Editing a nanobody against cyanobacterial translation initiation factor IF-2

The starting design is a nanobody modelled with all three CDR loops against a stretch of cyanobacterial translation initiation factor IF-2.

Target sequence: MGFANLSIAEVAADYDTSVTEVFQICDRLGIPYKNPQTRLALEDAKAIISEIMAHRPDSGTNHQEDLFSENQNSAS

Starting nanobody: QVQLVESGGGVVQTGDSLMLSCTVSGHTSSIKLAGWFRQTPRKQREFVAAILLIIDKTIYGNSVKGRFTVSRDNAKNMVYLRMNSLKPEDTAVYFCAVALRGSRKLSLEEKYSYWGQGTQVTVSS

The predicted pose of the binder on its target:
């Protein structure tokens, strides 16, 4: 199984965050972008997604494992 | 499109280990999540385990944490579920399923777009 190229907009949508937040992550990590359609190198996409997942404190920490699945205790 | 075929189910004893395999074929580059679910005849389908393929992050249902391990082999297009310390309550039909990139957060069945036909696991006391 492989990975298709991901744009910043696709990462934001797939991981339930905003393009603005992904841009902020890119700025912190030194990842260049032009617009939401910018395609990410695989290592950049991994770093961004790891950051999103690590900082899901969540706020929703107690409920946020739901990205993987729906369970009865979360509104998934 | 994506096709999924489970294998490795069978009858085992309480305390045994078993490994399920899921063969994934078709357009596999769009897959974001791979997961395992199980169903008994009179209960709703239960989430077992999943892996977020891009970063290898795993998550488990509470009833299987510490006993089951989800993994994958991208070169072989395989997803695995290793089940240790099996109990009679683990008896079920086990399904593998995948969610594609771009899928929205929906109900459980709508999030995972492709499902295998299932493999029976029976744990005898």
């Amino acid at each position: 199984m492989g990975f298709a190229n991901l744009s910043i907009a696709e990462v934001a949508a797939d991981y339930d965050t905003s393009v603005t937040e992904v841009f902020q992550i890119c700025d912190r990590l030194g990842i260049p972008y032009k617009n939401p359609q910018t395609r990410l190198a695989l290592e950049d996409a991994k770093a961004i997604i790891s950051e999103i997942m690590a900082h899901r404190p969540d706020s929703g920490t107690n409920h946020q494992e739901d990205l993987f699945s729906e369970n009865q205790n979360s509104a998934s | 499109q994506v096709q999924l075929v489970e294998s490795g189910g069978g009858v085992v004893q309480t305390g045994d280990s078993l490994m399920l395999s899921c063969t994934v074929s078709g357009h596999t580059s769009s897959i974001k999540l791979a997961g395992w679910f199980r169903q008994t005849p009179r209960k709703q389908r239960e989430f077992v385990a999943a892996i977020l393929l891009i970063i290898d992050k795993t998550i488990y249902g509470n009833s299987v944490k510490g006993r089951f391990t989800v993994s994958r082999d991208n070169a072989k297009n395989m997803v695995y579920l290793r089940m240790n310390s099996l109990k009679p309550e683990d008896t079920a039909v086990y399904f593998c399923a995948v969610a594609l990139r771009g899928s929205r957060k929906l109900s459980l069945e709508e999030k995972y777009s492709y499902w295998g036909q299932g493999t029976q696991v029976t744990v005898s006391s």

Residues are numbered sequentially, not by an antibody scheme. The binder's CDR1 and nearby framework hold the target's N-terminus around M1. In CDR2, I54 and I55 lie against a helix bearing target K46, I49 and M53. CDR3 reaches target E10 and D14, and several binder residues meet the target's tail around F68.

All structures and binding changes here are computed predictions, not measurements. Each variant is compared with the parent, the best design so far. Edits always name binder residues.

1. Q: What is the expected affinity change with S29D and G102V?
A: An increase, and this variant becomes the parent. D29 keeps the backbone hydrogen bond to target A4. In CDR3, V102 bonds to target D14 through its backbone and adds packing on target Y15 and M53, which glycine cannot offer. That nonpolar contact plausibly helps, but the pose also shifts and binder K32 gains a salt bridge to target D14.

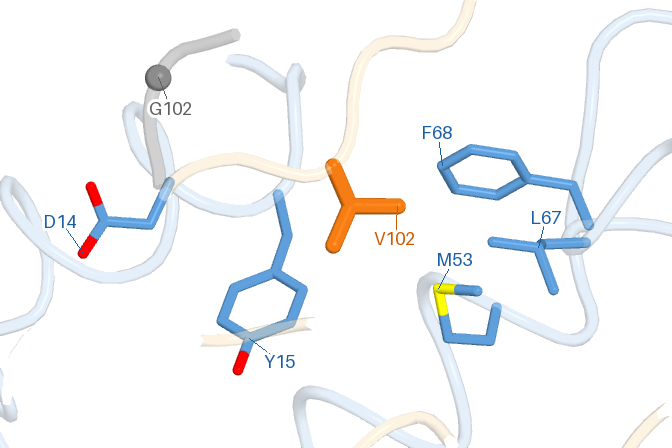
G102V near target D14, Y15, M53, L67 and F68, with the old binder laid onto the new pose (old residue gray, new side chain orange, target blue). Here and below, any dashes link polar atoms that lie close in one sampled model; the description keeps to bonds found in a majority of the models.

2. Q: Is predicted binding worse or better with R104G, K105N and L108E?
A: Better, so all three CDR3 edits carry forward. G104 gives up arginine's bonds to target D16, and E108 gives up leucine's packing on target L67. N105 bonds to the backbone of target G60, where lysine only grazed target D16. The pose shifts and binder I55 gains target M53, so the benefit may lie in the overall fit.

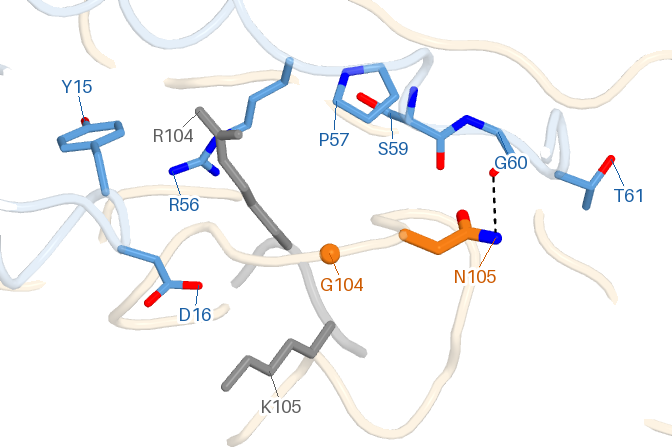
R104G and K105N beside target Y15, D16, R56 and S59 to T61.

3. Q: What happens to modelled binding with L53F, L100R and R101N?
A: It drops sharply, and the parent stays. F53 packs on target M1 as leucine did, and position 100 has little contact either way. R101 bonded to the backbone of target A13 and formed a salt bridge with target D16; the short, neutral N101 merely brushes target D14. Losing that reach and charge is a likely cause.

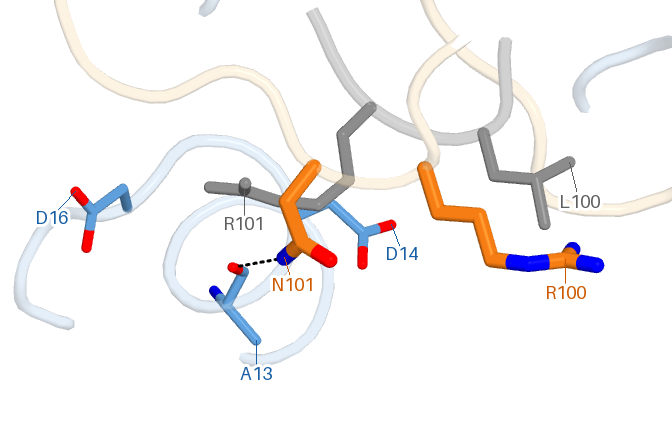
R101N and L100R near target A13, D14 and D16.

4. Q: Is I31V with N105P a predicted upgrade?
A: No, more of a sidegrade, and it is not kept. As the pose shifts, V31 in CDR1 gains a backbone bond to target G2, while P105 loses the bond to target G60. Either the changes offset each other or neither contact matters much.

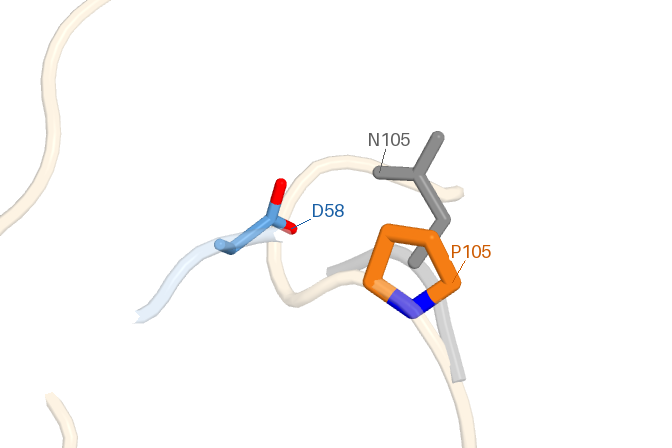
N105P near target D58, with the old binder laid onto the new pose.

5. Q: What affinity change is expected from D29S, K57L and V102G?
A: A large decrease, so the parent stands. S29 loses packing on target A4, while L57 packs on target M53 more than lysine did. G102 keeps its backbone bond to target D14 but loses target Y15, M53 and R56. This fits a useful role for valine's side chain, though the edits are not separated.

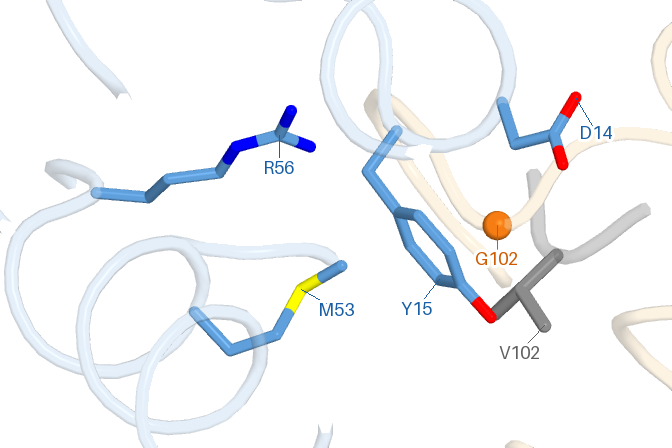
V102G beside target D14, Y15, M53 and R56.

6. Q: Is modelled binding worse or better with I59L, S103D and L106R?
A: Much worse, and the edits are dropped. Binder position 59 stays marginal, and R106 loses leucine's packing on target S59. Binder S103 hydrogen-bonded to target D16, whereas D103 puts one negative charge beside another. Repulsion probably contributes.

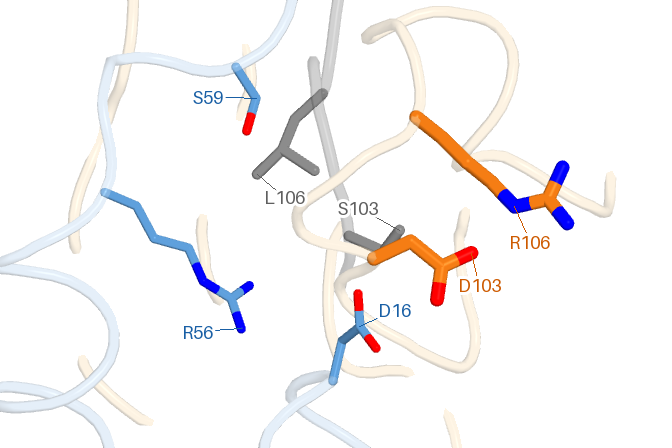
S103D and L106R near target D16, R56 and S59.

7. Q: What is predicted to happen to binding with R101K and V102F?
A: It falls steeply, leaving the parent in place. K101 still packs on target D14 but loses the links to target A13 and D16, so positive charge alone may not replace arginine's longer, forked side chain. F102 still packs on target Y15 and M53 but loses the bond to target R56. Its bulk may explain the shifted pose.

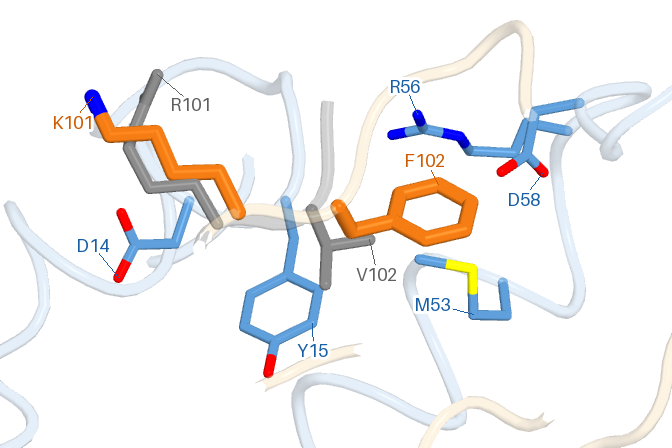
V102F and R101K near target D14, Y15, M53, R56 and D58, with the old binder laid onto the new pose.

8. Q: Is V102A with N105K an upgrade in the prediction?
A: No, a large downgrade, and it is set aside. A102 keeps the backbone bonds and touches target Y15, but no longer reaches target M53. K105 loses the bond to target G60, and binder R101 loses its salt bridge. Since variant 4 shed the same G60 bond without overall harm, the smaller side chain at 102 is the likelier culprit.

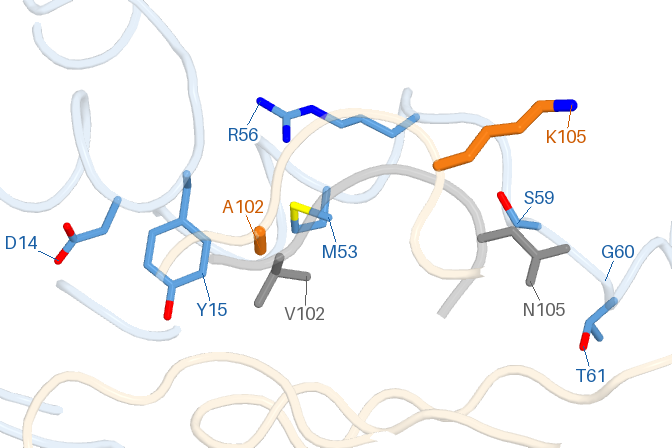
V102A and N105K near target D14, Y15, M53, R56 and S59 to T61.

9. Q: How is affinity expected to change with V102F and N105L?
A: It decreases greatly, and the parent remains. F102 packs on target Y15, M53 and R56, and L105 on target D58 and S59. However, the hydrogen bonds to target R56 and G60 disappear, along with binder R101's salt bridge. The extra nonpolar bulk seems to come at the expense of polar contacts.

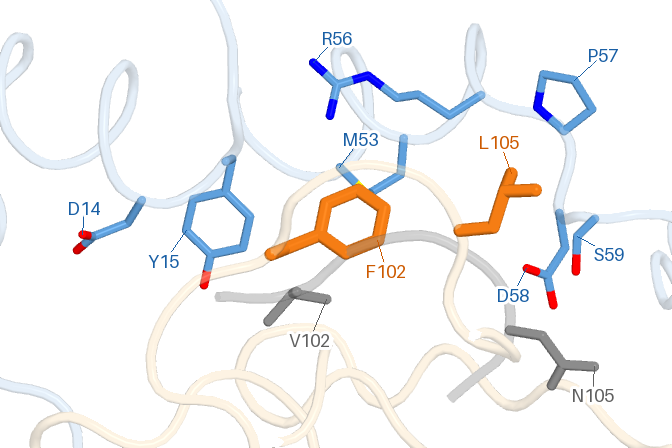
V102F and N105L near target D14, Y15, M53 and R56 to S59.

10. Q: Is predicted binding worse or better with K32I, L52D and V102G?
A: Far worse, and the variant is discarded. No reliable pose emerges, so only the old contacts offer clues. The edits remove K32's salt bridge to target D14, put a charge where L52 packed on target M53, and strip away valine's side chain. Any of these could hurt.

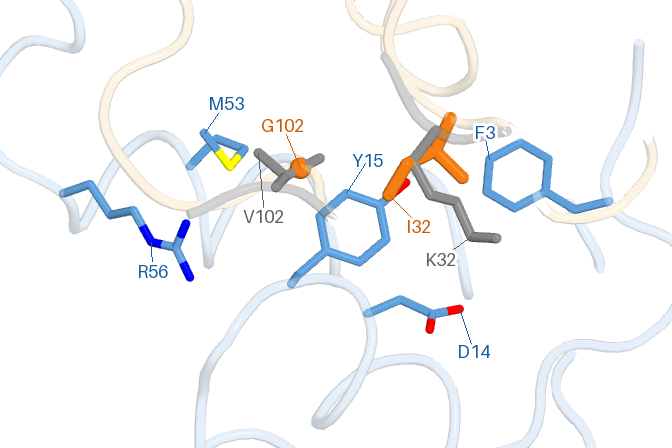
K32I and V102G laid onto the parent's pose, near target F3, D14, Y15, M53 and R56.

11. Q: What happens to computed binding with I55V and S103T?
A: It goes down, so neither edit is kept. The shorter V55 holds target K46 and I49 but loses target M53. T103 still touches target D16, without serine's hydrogen bond; its extra methyl may turn the hydroxyl away. Either loss could account for the decline.

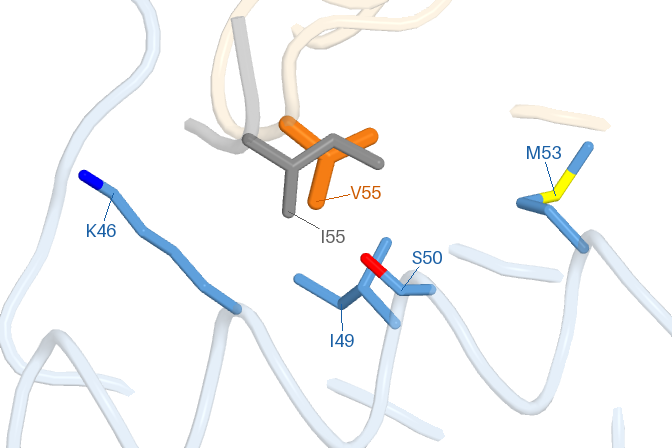
I55V against target K46, I49, S50 and M53.

12. Q: Do D29S, V102G and N105K make a predicted upgrade?
A: No, a steep downgrade, and the parent holds. S29 loses target A4, K105 loses target G60, and G102 retains only its backbone bond to target D14. This echoes variant 5 without K57L, pointing toward the shared edits, particularly the lost packing on target Y15 and M53.

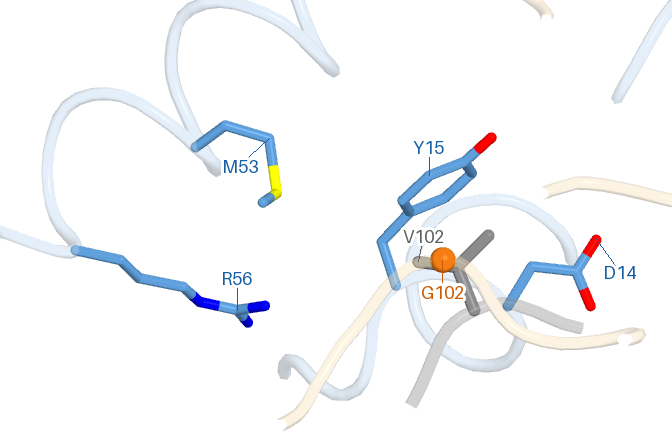
V102G near target D14, Y15, M53 and R56.

13. Q: What is the expected affinity change with L52I and I55T?
A: None to speak of, so the parent stays. In CDR2, I52 packs on target M53 as leucine did. T55 keeps target I49 but loses K46 and M53, while binder I54 gains target L42. Position 55 appears to tolerate a smaller residue, which casts more suspicion on S103T in variant 11.

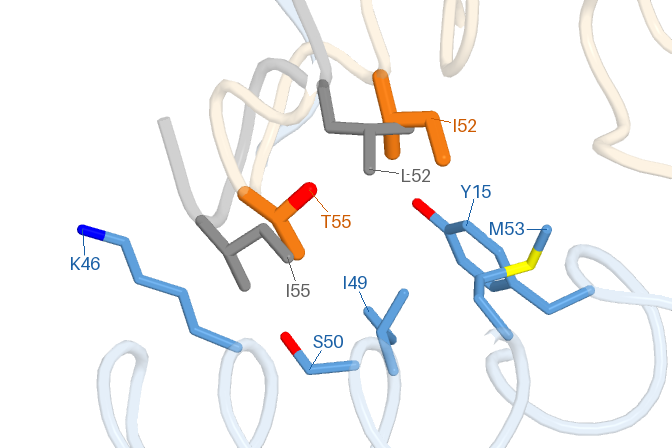
I55T and L52I near target Y15, K46, I49, S50 and M53.

14. Q: Is modelled binding worse or better with T28K and L100F?
A: Neither, and the edits are not retained. K28 in CDR1 loses threonine's packing on target M1, and F100, like leucine, only skims target D14. Both positions seem peripheral to the interface.

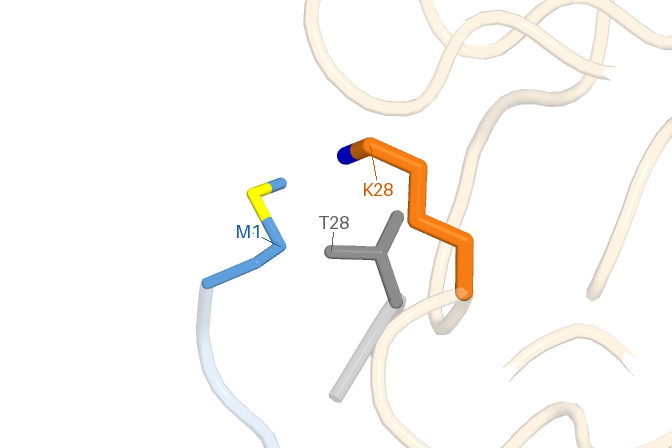
T28K near target M1.

15. Q: What is predicted for binding with I59S, S103D and N105H?
A: It goes down, and the parent is unchanged. Binder position 59 again makes little contact, and H105 loses the bond to target G60. As in variant 6, D103 replaces a hydrogen bond to target D16 with a like charge, strengthening the case against an acid here.

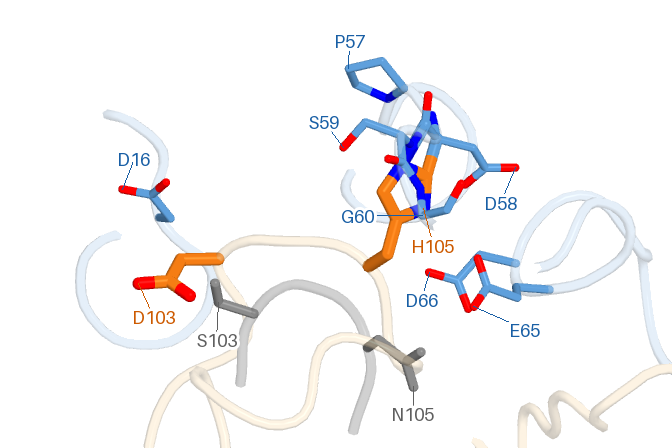
N105H and S103D near target D16, P57 to G60, E65 and D66.

16. Q: Is L53W with R101Q a modelled upgrade?
A: No, a severe downgrade, so it is dropped. W53 loses leucine's packing on target M1, and other binder contacts with that residue go as the pose shifts. Q101 keeps arginine's contacts with target A13 and D14, but a neutral amide cannot form the salt bridge to target D16. Both edits may contribute.

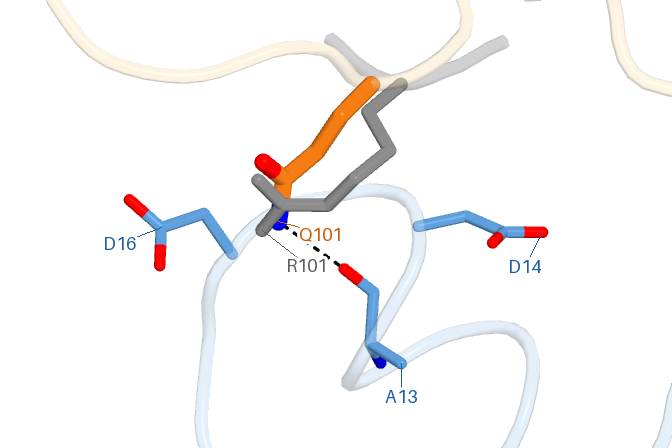
R101Q beside target A13, D14 and D16.

17. Q: What affinity change is expected with D29T and L52V?
A: An increase, making this the new parent. T29 trades packing on target A4 for a light touch on G2 and F3, and V52 eases away from target M53. Meanwhile binder K57 packs on target M53 and binder I54 on target L42. CDR2 may settle better, but the edited residues' own contacts do not explain the gain.

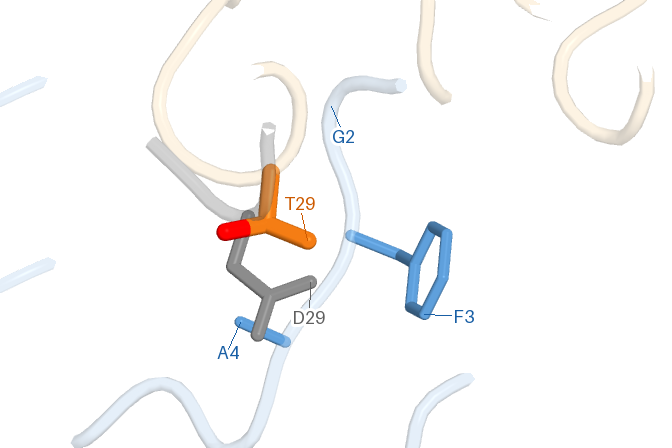
D29T near target G2, F3 and A4.

18. Q: Is predicted binding worse or better with T29D and L106M?
A: Worse, so the parent is kept. D29, like threonine, only brushes the target's N-terminus. M106 reaches target M53, where leucine had no lasting contact, but binder R101 and S103 lose their polar links to target D16. The methionine may displace CDR3, although reversing D29T could also matter.

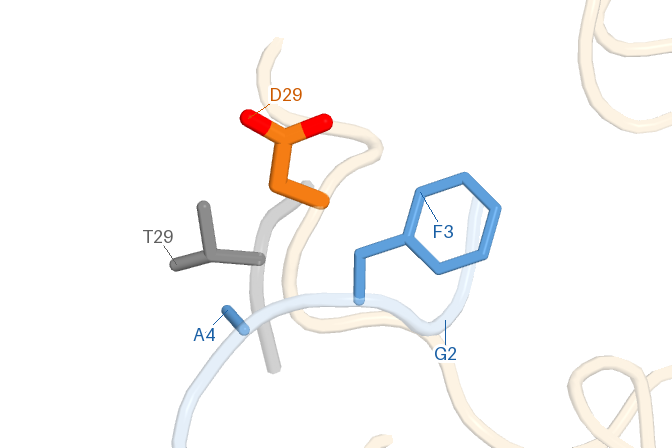
T29D near target G2, F3 and A4.

The best design overall is variant 17, carrying S29T, L52V, G102V, R104G, K105N and L108E. It is predicted to bind far better than the start, with a confidently modelled interface.

Final nanobody: QVQLVESGGGVVQTGDSLMLSCTVSGHTTSIKLAGWFRQTPRKQREFVAAIVLIIDKTIYGNSVKGRFTVSRDNAKNMVYLRMNSLKPEDTAVYFCAVALRVSGNLSEEEKYSYWGQGTQVTVSS

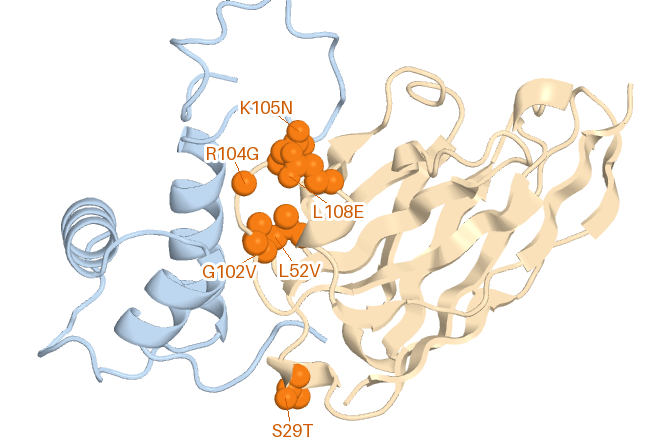
The final complex, with the target pale blue, the binder pale orange and side chains that differ from the start as orange spheres.

What does this target want from a binder? Because edits came in groups, each preference is an inference. The predictions favor complementing the patch at target D14, Y15 and D16: lysine at binder 32 to pair with D14, arginine at 101 to pair with D16, and serine at 103 to hydrogen-bond to D16. Valine suits binder 102, packing on target Y15 and M53 while its backbone bonds to target D14 and R56.

They also favor nonpolar packing on the target's helix, where binder I54 covers L42, K46 and I49, with I55 alongside in a seemingly more tolerant position. Binder 52 does well with a compact nonpolar residue. Binder V24, L53, N74 and N77 hold target M1.

The predictions argue against an acid at binder 103, replacing R101 even with lysine, and glycine, alanine or phenylalanine at 102. Aromatics at 53 appear only in variants that fare poorly. Above all, they disfavor extra packing that costs the polar contacts around target D16.